The starting design was a 78-residue minibinder whose three helices lay against a largely helical surface of the pyruvate dehydrogenase complex repressor from Pseudomonadota.

Target sequence: MRVIPSTSPAESKDWKLSDQVYERILSKIVDGEFPENSKLPTEIELSKQLQVSRPVLRQALARLRQDEVISSRQGSGSYVMRRPAPQMLDFAPVGSIADIQRCFEFRAAVEGAAAALAAERRTEADLVNIENALKAMAVAIESGELGVEADEQFHAAIAEATANQFFVSTRASMLTQIQFGMSLTRNLSRIQTMERMIRVQKEHDQIFVAIRDRKPEQAQHQMRTHINNARLRVFEG

Starting binder: MSRAGRLMREILRAVDFLREFAEYAAPGNPELKADLYAVLDRHQARRRSGKISAEEAFDQFREDFRAVLRKHAEQGRR

Backbone model:
């Protein structure tokens, strides 16, 4: 979340124009006019095409570079970033789309039971580990990051708190399918990314409180609800 | 970054994800692959038309994608 007080009138005007240029260039990349790995027109050409001053264009290009949408090479100009192909190559084991729903169903059962058992068995060290994952998610929310690692840390800490290595190993064996489901949720949710992350953090807090307070049935219910909410974001929005 | 900038990055991410999914996660299912590429084609057409906003087109893109997933989830239960 950005909290910026007003700037001088001249800087505010350039900032708004620079955001417009950022959005125009990004839209062309999204629409394929500037393909992946292609060289952008020069600053002079872009300034003319977009009818903006070079300082305004440079601000927009700097923001695009900061956001890793484009990169530059000294003396060679700016290039549309190739996204690394492949977080998805590791997902090859999904045999059918029905398996995605079955995976959510299985996760709800297994991780719900893990939350219940964690509520019975957790040590104080387990609570520290679970709470550290909540803090990592809070940091990701504040910085605008996706929170994927913090989410995994949270669920893994709960599996550890069961004091039963079979919950830990079963979750680890499903990691590829779990990560695919998170990618679907992230890309298909109707709720904006920040709003979704805040709702997920509230769900995580409710699970943590149930485990801290040694309430197994509540912990199971809250975990199952959390996983079902992720399923609904994939299939219903 | 502005709200509009964050929206455009989300759109880029989601379109790239669908393309990657169609290419690598559906290799034995030509009907699924065709349906996913049709989602991309419809999104592109909406964007080029200028008739609706980027946000509206993205909402429809995501609904088209979800509909493909629901269709193929039901077929897989046979």
């Amino acid at each position: 979340m950005r909290v910026i007080p007003s700037t001088s009138p001249a800087e505010s005007k350039d900032w708004k124009l620079s955001d417009q240029v950022y959005e125009r260039i990004l839209s062309k990349i999204v629409d394929g006019e500037f393909p992946e790995n292609s060289k952008l027109p020069t600053e002079i050409e872009l300034s003319k095409q977009l009818q903006v001053s070079r300082p305004v264009l440079r601000q927009a290009l700097a923001r695009l570079r900061q956001d890793e949408v484009i990169s530059s090479r000294q003396g060679s100009g700016s290039y549309v970033m190739r996204r690394p192909a492949p977080q998805m190559l590791d997902f090859a084991p999904v045999g059918s789309i029905a398996d995605i729903q079955r995976c959510f169903e299985f996760r709800a059962a297994v991780e719900g039971a893990a939350a219940a058992l964690a509520a019975e068995r957790r040590t104080e060290a387990d609570l520290v580990n679970i709470e550290n994952a909540l803090k990592a998610m809070a940091v990701a929310i504040e910085s605008g990051e996706l929170g994927v690692e913090a989410d995994e840390q949270f669920h893994a800490a709960i599996a550890e708190a069961t004091a039963n290595q079979f919950f830990v190993s079963t979750r680890a064996s499903m990691l590829t399918q779990i990560q695919f489901g998170m990618s679907l949720t992230r890309n298909l949710s109707r709720i904006q990314t920040m709003e979704r992350m805040i709702r997920v953090q509230k769900e995580h807090d409710q699970i943590f409180v149930a485990i801290r307070d040694r309430k197994p049935e509540q912990a199971q219910h809250q975990m199952r609800t959390h996983i079902n909410n992720a399923r609904l974001r994939v299939f219903e929005g | 970054m502005s709200r509009a900038g964050r929206l455009m990055r989300e759109i880029l991410r989601a379109v790239d994800f669908l393309r990657e999914f169609a290419e690598y996660a559906a290799p034995g299912n030509p009907e699924l692959k065709a349906d996913l590429y049709a989602v991309l084609d419809r999104h592109q057409a909406r964007r080029r038309s200028g008739k609706i906003s980027a946000e509206e087109a993205f909402d429809q893109f995501r609904e088209d994608f979800r509909a493909v997933l629901r269709k193929h989830a039901e077929q897989g239960r046979r």

All structures and effects on binding described here were predicted by computer, and none was measured in a laboratory.

The binder's first helix ran from target Glu23 and Val30 toward Phe180 and Asn187. Its second helix met target Asp31 and Ile97, and its third covered target Leu188, Phe235 and Ile97. Each trial added mutations to the incumbent, the best design so far.

Trial 1 made Ala4→Arg + Glu20→Gly + Tyr24→Ala + Gln44→Arg. Ala4 had touched target Glu23, Glu20 had rested on target Pro86 and Met88, and Gln44 had hydrogen-bonded to the backbone of target Asp31, while Tyr24 had no steady partner. The variant was predicted to bind better and became the incumbent. The new residues only grazed the target, but binder Met8 gained contact with target Ser27, and binder Leu12 with target Val69. The benefit may therefore have been indirect.

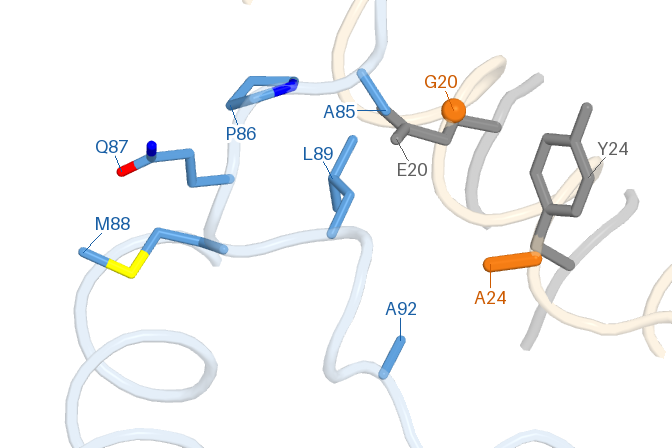
Glu20→Gly + Tyr24→Ala near target Pro86, Met88 and Leu89, with old side chains gray, new ones orange and target residues blue. Each close-up shows one of several predicted models, with close polar atoms joined by dashes; the text goes by what most predictions agree on, which may be fewer bonds.

Trial 2 combined Glu10→Gly + Arg66→Glu + Arg70→Lys. Glu10 had hydrogen-bonded to target Thr193, and the arginines to the target backbone at Leu188 and Phe235, respectively. The result was a far poorer predicted binder. It could not be placed reliably on the target, perhaps because these anchors were disrupted together. Glutamate, unlike arginine, cannot donate a side-chain hydrogen bond to a backbone carbonyl.

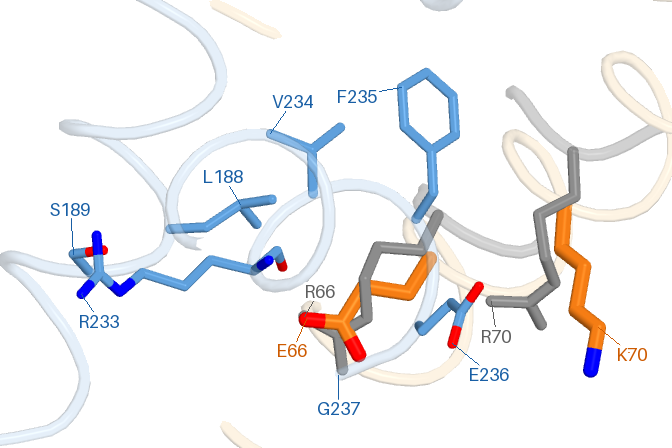
Arg66→Glu + Arg70→Lys beside target Leu188, Phe235 and Glu236.

Trial 3 introduced Glu23→Leu + Phe65→Trp + Leu69→Ile + Arg70→Val. Binder Glu23 had formed a salt bridge with target Arg82, and the other three had covered target Leu188, Ile97 and Phe235. Predicted binding was about the same, so the incumbent stayed. Trp65 additionally reached target Leu184 and Asn187, but the salt bridge and Arg70's hydrogen bond disappeared. Gains and losses may have cancelled.

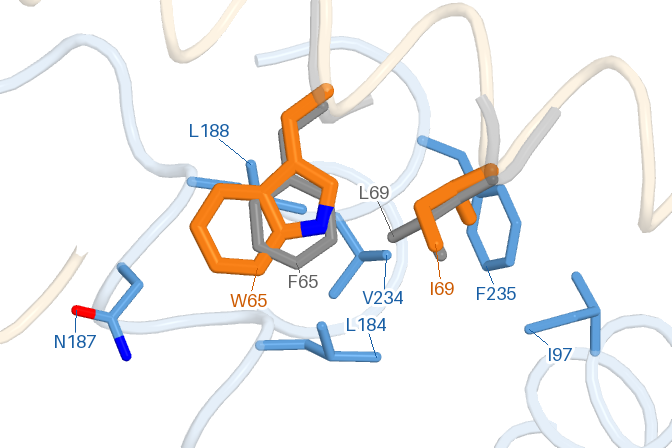
Leu69→Ile + Phe65→Trp against target Ile97, Leu184, Leu188 and Phe235.

Trial 4 tested Met8→Gln + Ala24→Tyr. Met8 had lain against target Leu26 and Ser27, and Ala24 had brushed target Leu89. By the score, the variant was level with the incumbent, which remained. The binder shifted, with Gln8 meeting target Glu23 and Tyr24 hydrogen-bonding to target Arg82. Binder Glu10 lost its bond to target Thr193, suggesting an exchange of comparable contacts.

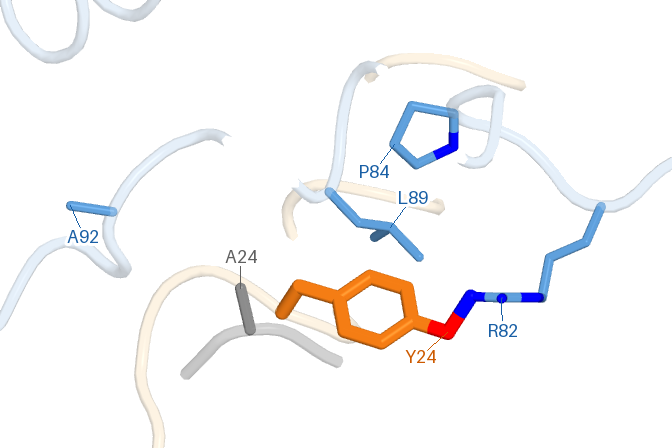
Ala24→Tyr near target Arg82 and Leu89.

Trial 5 paired Ser2→Arg + Met8→Ala, replacing a hydrogen-bond partner of target Glu23 and the methionine on target Leu26 and Ser27. The design was predicted to bind about as well and was not kept. Arg2 bonded to the backbone of target Gln66, and Ala8 still touched target Leu26. A long side chain at position 8 seemed dispensable in this setting.

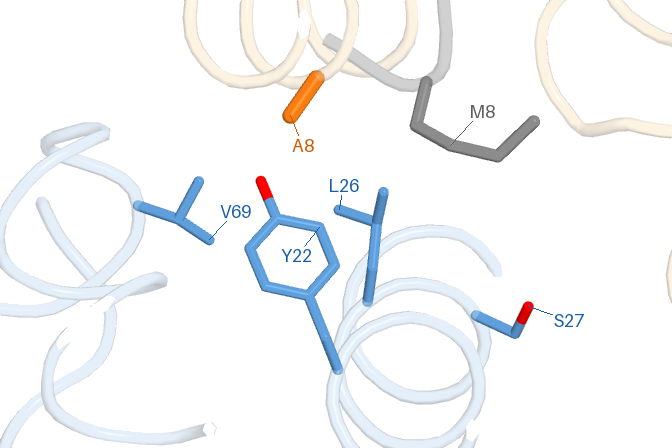
Met8→Ala beside target Leu26 and Ser27.

Trial 6 made Ala14→Leu + Asn29→Ser + Ala73→Leu. The alanines had touched target Asn187 and Ile97, respectively, and Asn29 had skimmed target Gly95. Predicted binding hardly changed, and the incumbent held. Leu73 extended to target Ala98, Gln101 and Phe235, but losses elsewhere, including the contact of binder Phe17 with target Phe180, may have offset the added packing.

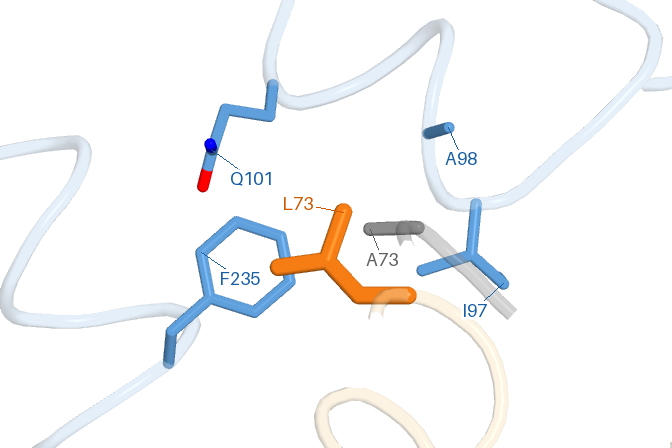
Ala73→Leu among target Ile97, Ala98, Gln101 and Phe235.

In trial 7, Asp16→Thr + His72→Asn replaced residues resting on target Arg83 and Ile97, respectively. The variant was a comparable predicted binder and was set aside. Both new side chains kept those partners, which may explain the tolerance.

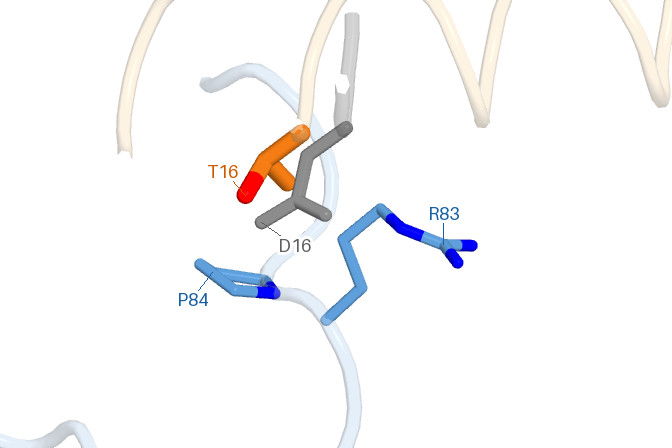
Asp16→Thr next to target Arg83 and Pro84.

Trial 8 introduced Phe17→Leu + Ala73→Ile. Phe17 had sat against target Phe180, Ser183, Leu184 and Asn187, and Ala73 against target Ile97. The pair was predicted to boost binding and was carried forward. Leu17 kept the ring's partners and added target Met88, while Ile73 added target Gln101 and Phe235. Branched aliphatic groups plausibly fitted these largely nonpolar patches, although neither mutation could be credited alone.

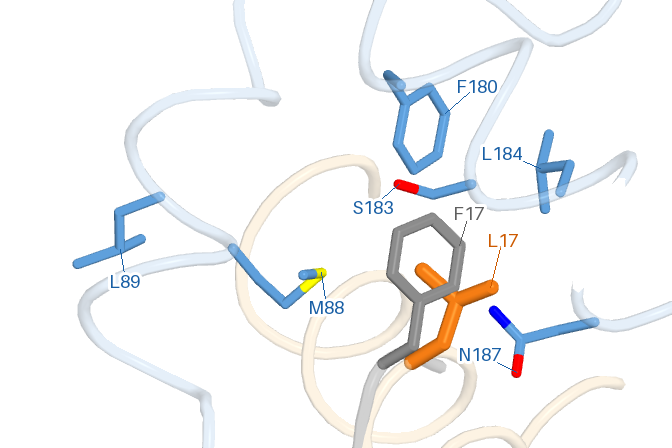
Phe17→Leu against target Met88, Phe180, Leu184 and Asn187.

Trial 9 tested Arg4→His + Arg62→Leu. Arg4 by now formed a salt bridge with target Glu23, while Arg62 lay on target Leu188 and bonded to the backbone of target Ser189. The variant was inferior by the score. The binder shifted, His4 found no steady partner, and Leu62 touched target Leu188 and Arg190 without a hydrogen bond. Packing apparently could not replace the arginines' polar interactions.

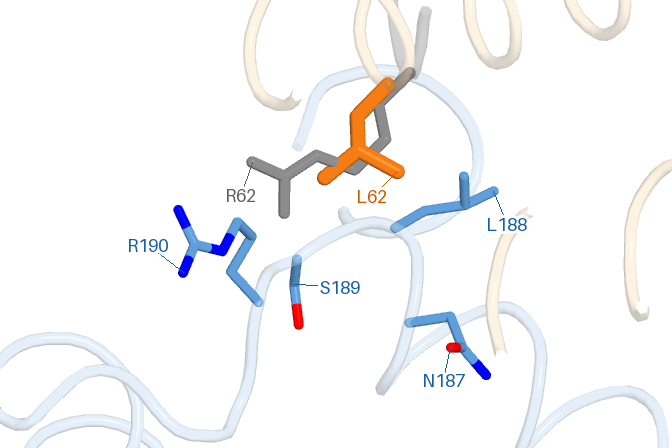
Arg62→Leu beside target Leu188, Ser189 and Arg190.

Trial 10 combined Leu17→Met + Gly76→Ile. Leu17 had occupied the patch around target Leu184, and Gly76 had lightly touched target Ala98 and Arg102. The design was predicted to bind much worse. Met17 lost target Met88 and Phe180, while Ile76 settled on target Ala98. Flexible methionine may have fitted less well, or isoleucine may have strained the end of the third helix, but the contacts did not explain so large a drop.

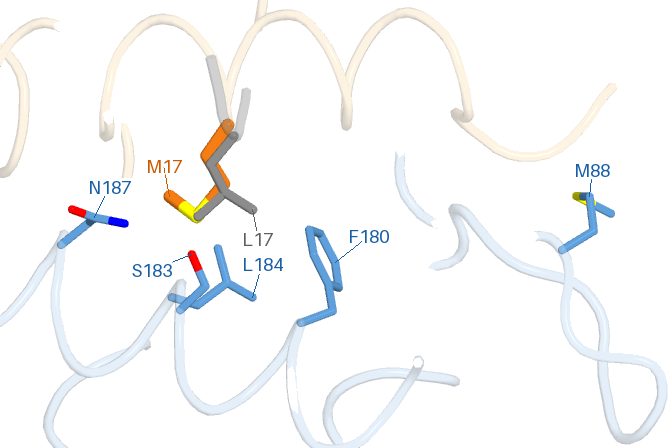
Leu17→Met near target Phe180, Ser183, Leu184 and Asn187.

Trial 11 made Ile11→Met + Asp16→Asn. Ile11 had touched target Val30. Asp16 had a salt bridge with target Arg83 but also lay near the like charge of target Glu36. This gave a better predicted binder and a new incumbent. Met11 stayed on target Val30, now joined by binder Met8, and Asn16 still touched target Arg83. Relief of repulsion may have helped, but neutral threonine had brought no gain in trial 7, so improved packing was at least as plausible.

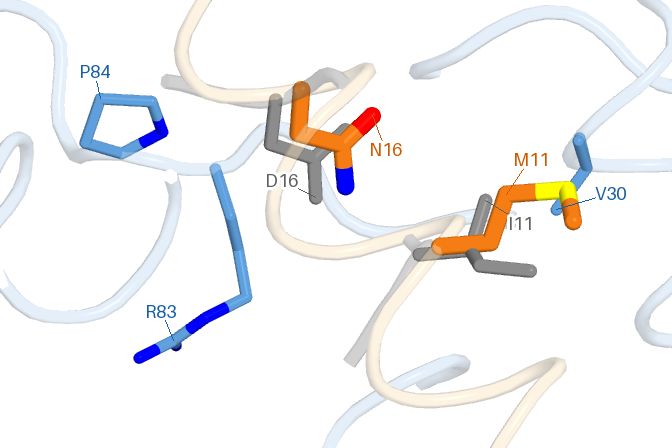
Asp16→Asn + Ile11→Met with target Val30, Arg83 and Pro84.

Trial 12 introduced Arg13→Asp + Leu17→Phe. Arg13 had touched target Leu146 and hydrogen-bonded to target Asn187, which Leu17 also contacted. The mutations were predicted to diminish binding greatly. Asp13 instead formed a salt bridge with target Arg83, and Phe17 resumed its original contacts. Since earlier incumbents had tolerated phenylalanine, the charge reversal was the likelier main cause, though it was not tested alone.

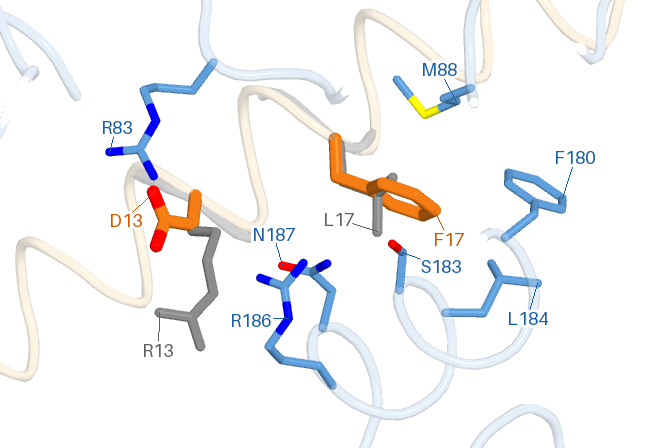
Leu17→Phe + Arg13→Asp near target Arg83, Phe180 and Asn187.

In trial 13, Val15→Glu + Ala24→Met changed residues that had only grazed target Val30 and Leu89, respectively. The variant was far inferior by the score. Met24 reached target Ala92 and Glu15 remained marginal, while binder Met11, Arg13 and Arg44 each lost an interaction. A charge near the nonpolar target Val30 may have unsettled that region.

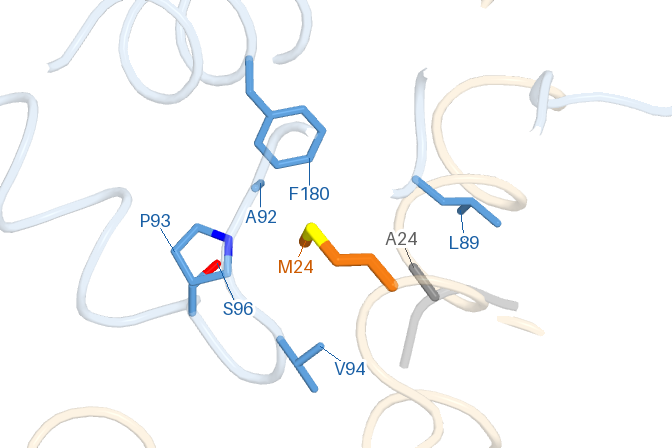
Ala24→Met beside target Leu89, Ala92 and Val94.

Trial 14 paired Ala24→Glu + Arg44→Gly. Ala24 had skimmed target Leu89, whereas Arg44 by now hydrogen-bonded to the target backbone at Val30 and Asp31. A poorer predicted binder resulted. Glu24 lay on target Leu89, and Gly44 had no steady contact. The lost bonds, glycine's weak helix propensity and a charge placed against leucine could each have contributed.

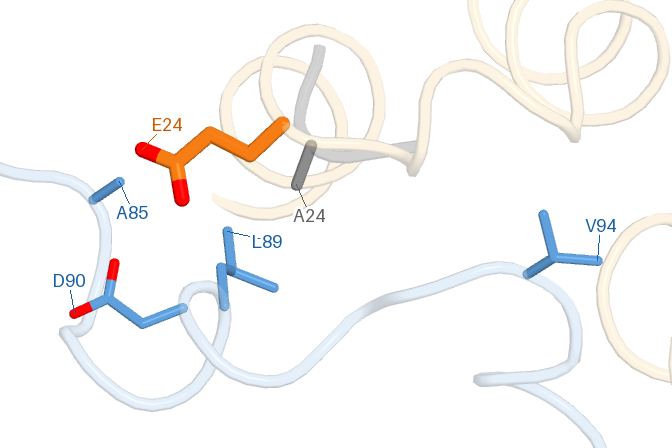
Ala24→Glu near target Leu89 and Asp90.

Trial 15 restored two starting residues through Arg4→Ala + Ile73→Ala. Arg4 had paired with target Glu23, and Ile73 had touched target Ile97, Gln101 and Phe235. The design was predicted to bind worse. Ala4 kept its partner without the salt bridge, and Ala73 retained only target Gln101. The lost charge pair, the lost nonpolar packing or both were probably responsible.

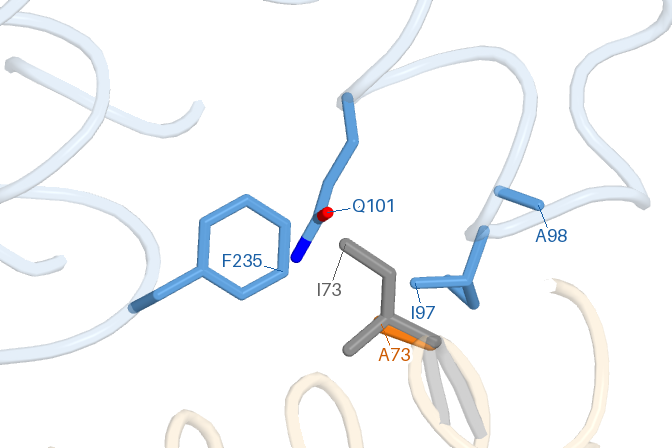
Ile73→Ala among target Ile97, Gln101 and Phe235.

Trial 16 made Gly5→Ala + Phe21→Ile + Ile73→Val. Gly5 had brushed target Leu26, Phe21 had contacted target Ile97, Ile100 and Phe180, and Ile73 had spanned target Ile97, Gln101 and Phe235. The variant was superior by the score and became the incumbent. Ala5 met target Tyr22, Ile21 kept only target Phe180, and Val73 preserved isoleucine's partners. The backbone of binder Gly76 also bonded to target Arg102. Alanine may have steadied the first helix while the two smaller side chains eased the fit, but their contributions were not separated.

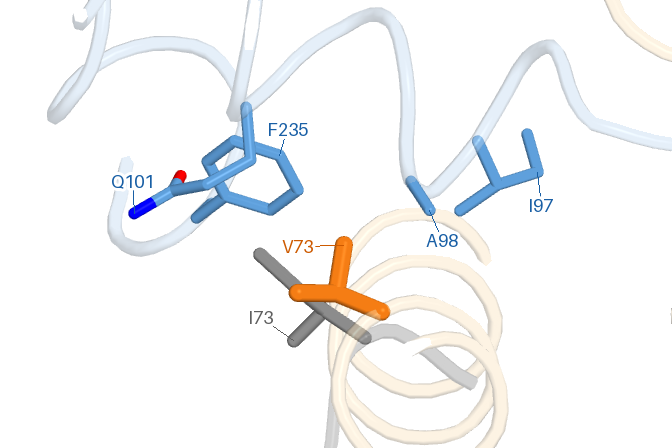
Ile73→Val against target Ile97, Gln101 and Phe235.

This design was the best overall, a far better predicted binder than the start, with a confidently modelled interface. It carried Ala4→Arg + Gly5→Ala + Ile11→Met + Asp16→Asn + Phe17→Leu + Glu20→Gly + Phe21→Ile + Tyr24→Ala + Gln44→Arg + Ala73→Val.

Final binder: MSRRARLMREMLRAVNLLRGIAEAAAPGNPELKADLYAVLDRHRARRRSGKISAEEAFDQFREDFRAVLRKHVEQGRR

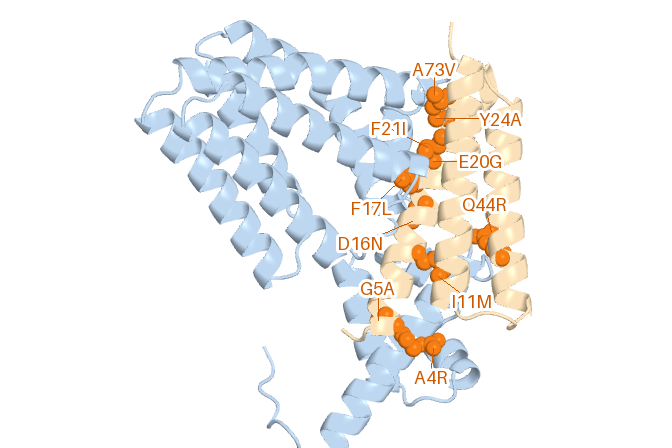
The final complex, with the target pale blue, the binder pale orange and side chains that differ from the start as orange spheres.

For this target, the predictions favored moderately sized nonpolar side chains on its hydrophobic patches. Binder Met8, Met11 and Leu12 covered target Val30, binder Leu17 and Ile21 met target Leu184 and Phe180, and binder Leu69 and Val73 lay on target Ile97 and Phe235. Binder Phe65 covered target Leu188, where a larger ring brought no evident gain. The favored design also had alanine at binder positions 5 and 24 and a neutral amide at 16.

Around those patches, the predictions favored arginines, whose long side chains can both pack and donate hydrogen bonds. Binder Arg4, Arg9 and Arg47 paired with target Glu23, Asp67 and Asp31, binder Arg13 bonded to target Asn187, and binder Arg44, Arg62, Arg66 and Arg70 held the target backbone. Binder Glu10 added a bond to target Thr193.

Because mutations always came in groups, the cautions for individual positions remained inferences. The predictions argued against removing the binder's arginines at 4, 13, 44, 62 and 66, against acidic residues at 13, 15, 24 and 66, and against replacing Leu17 or adding bulk at Gly76.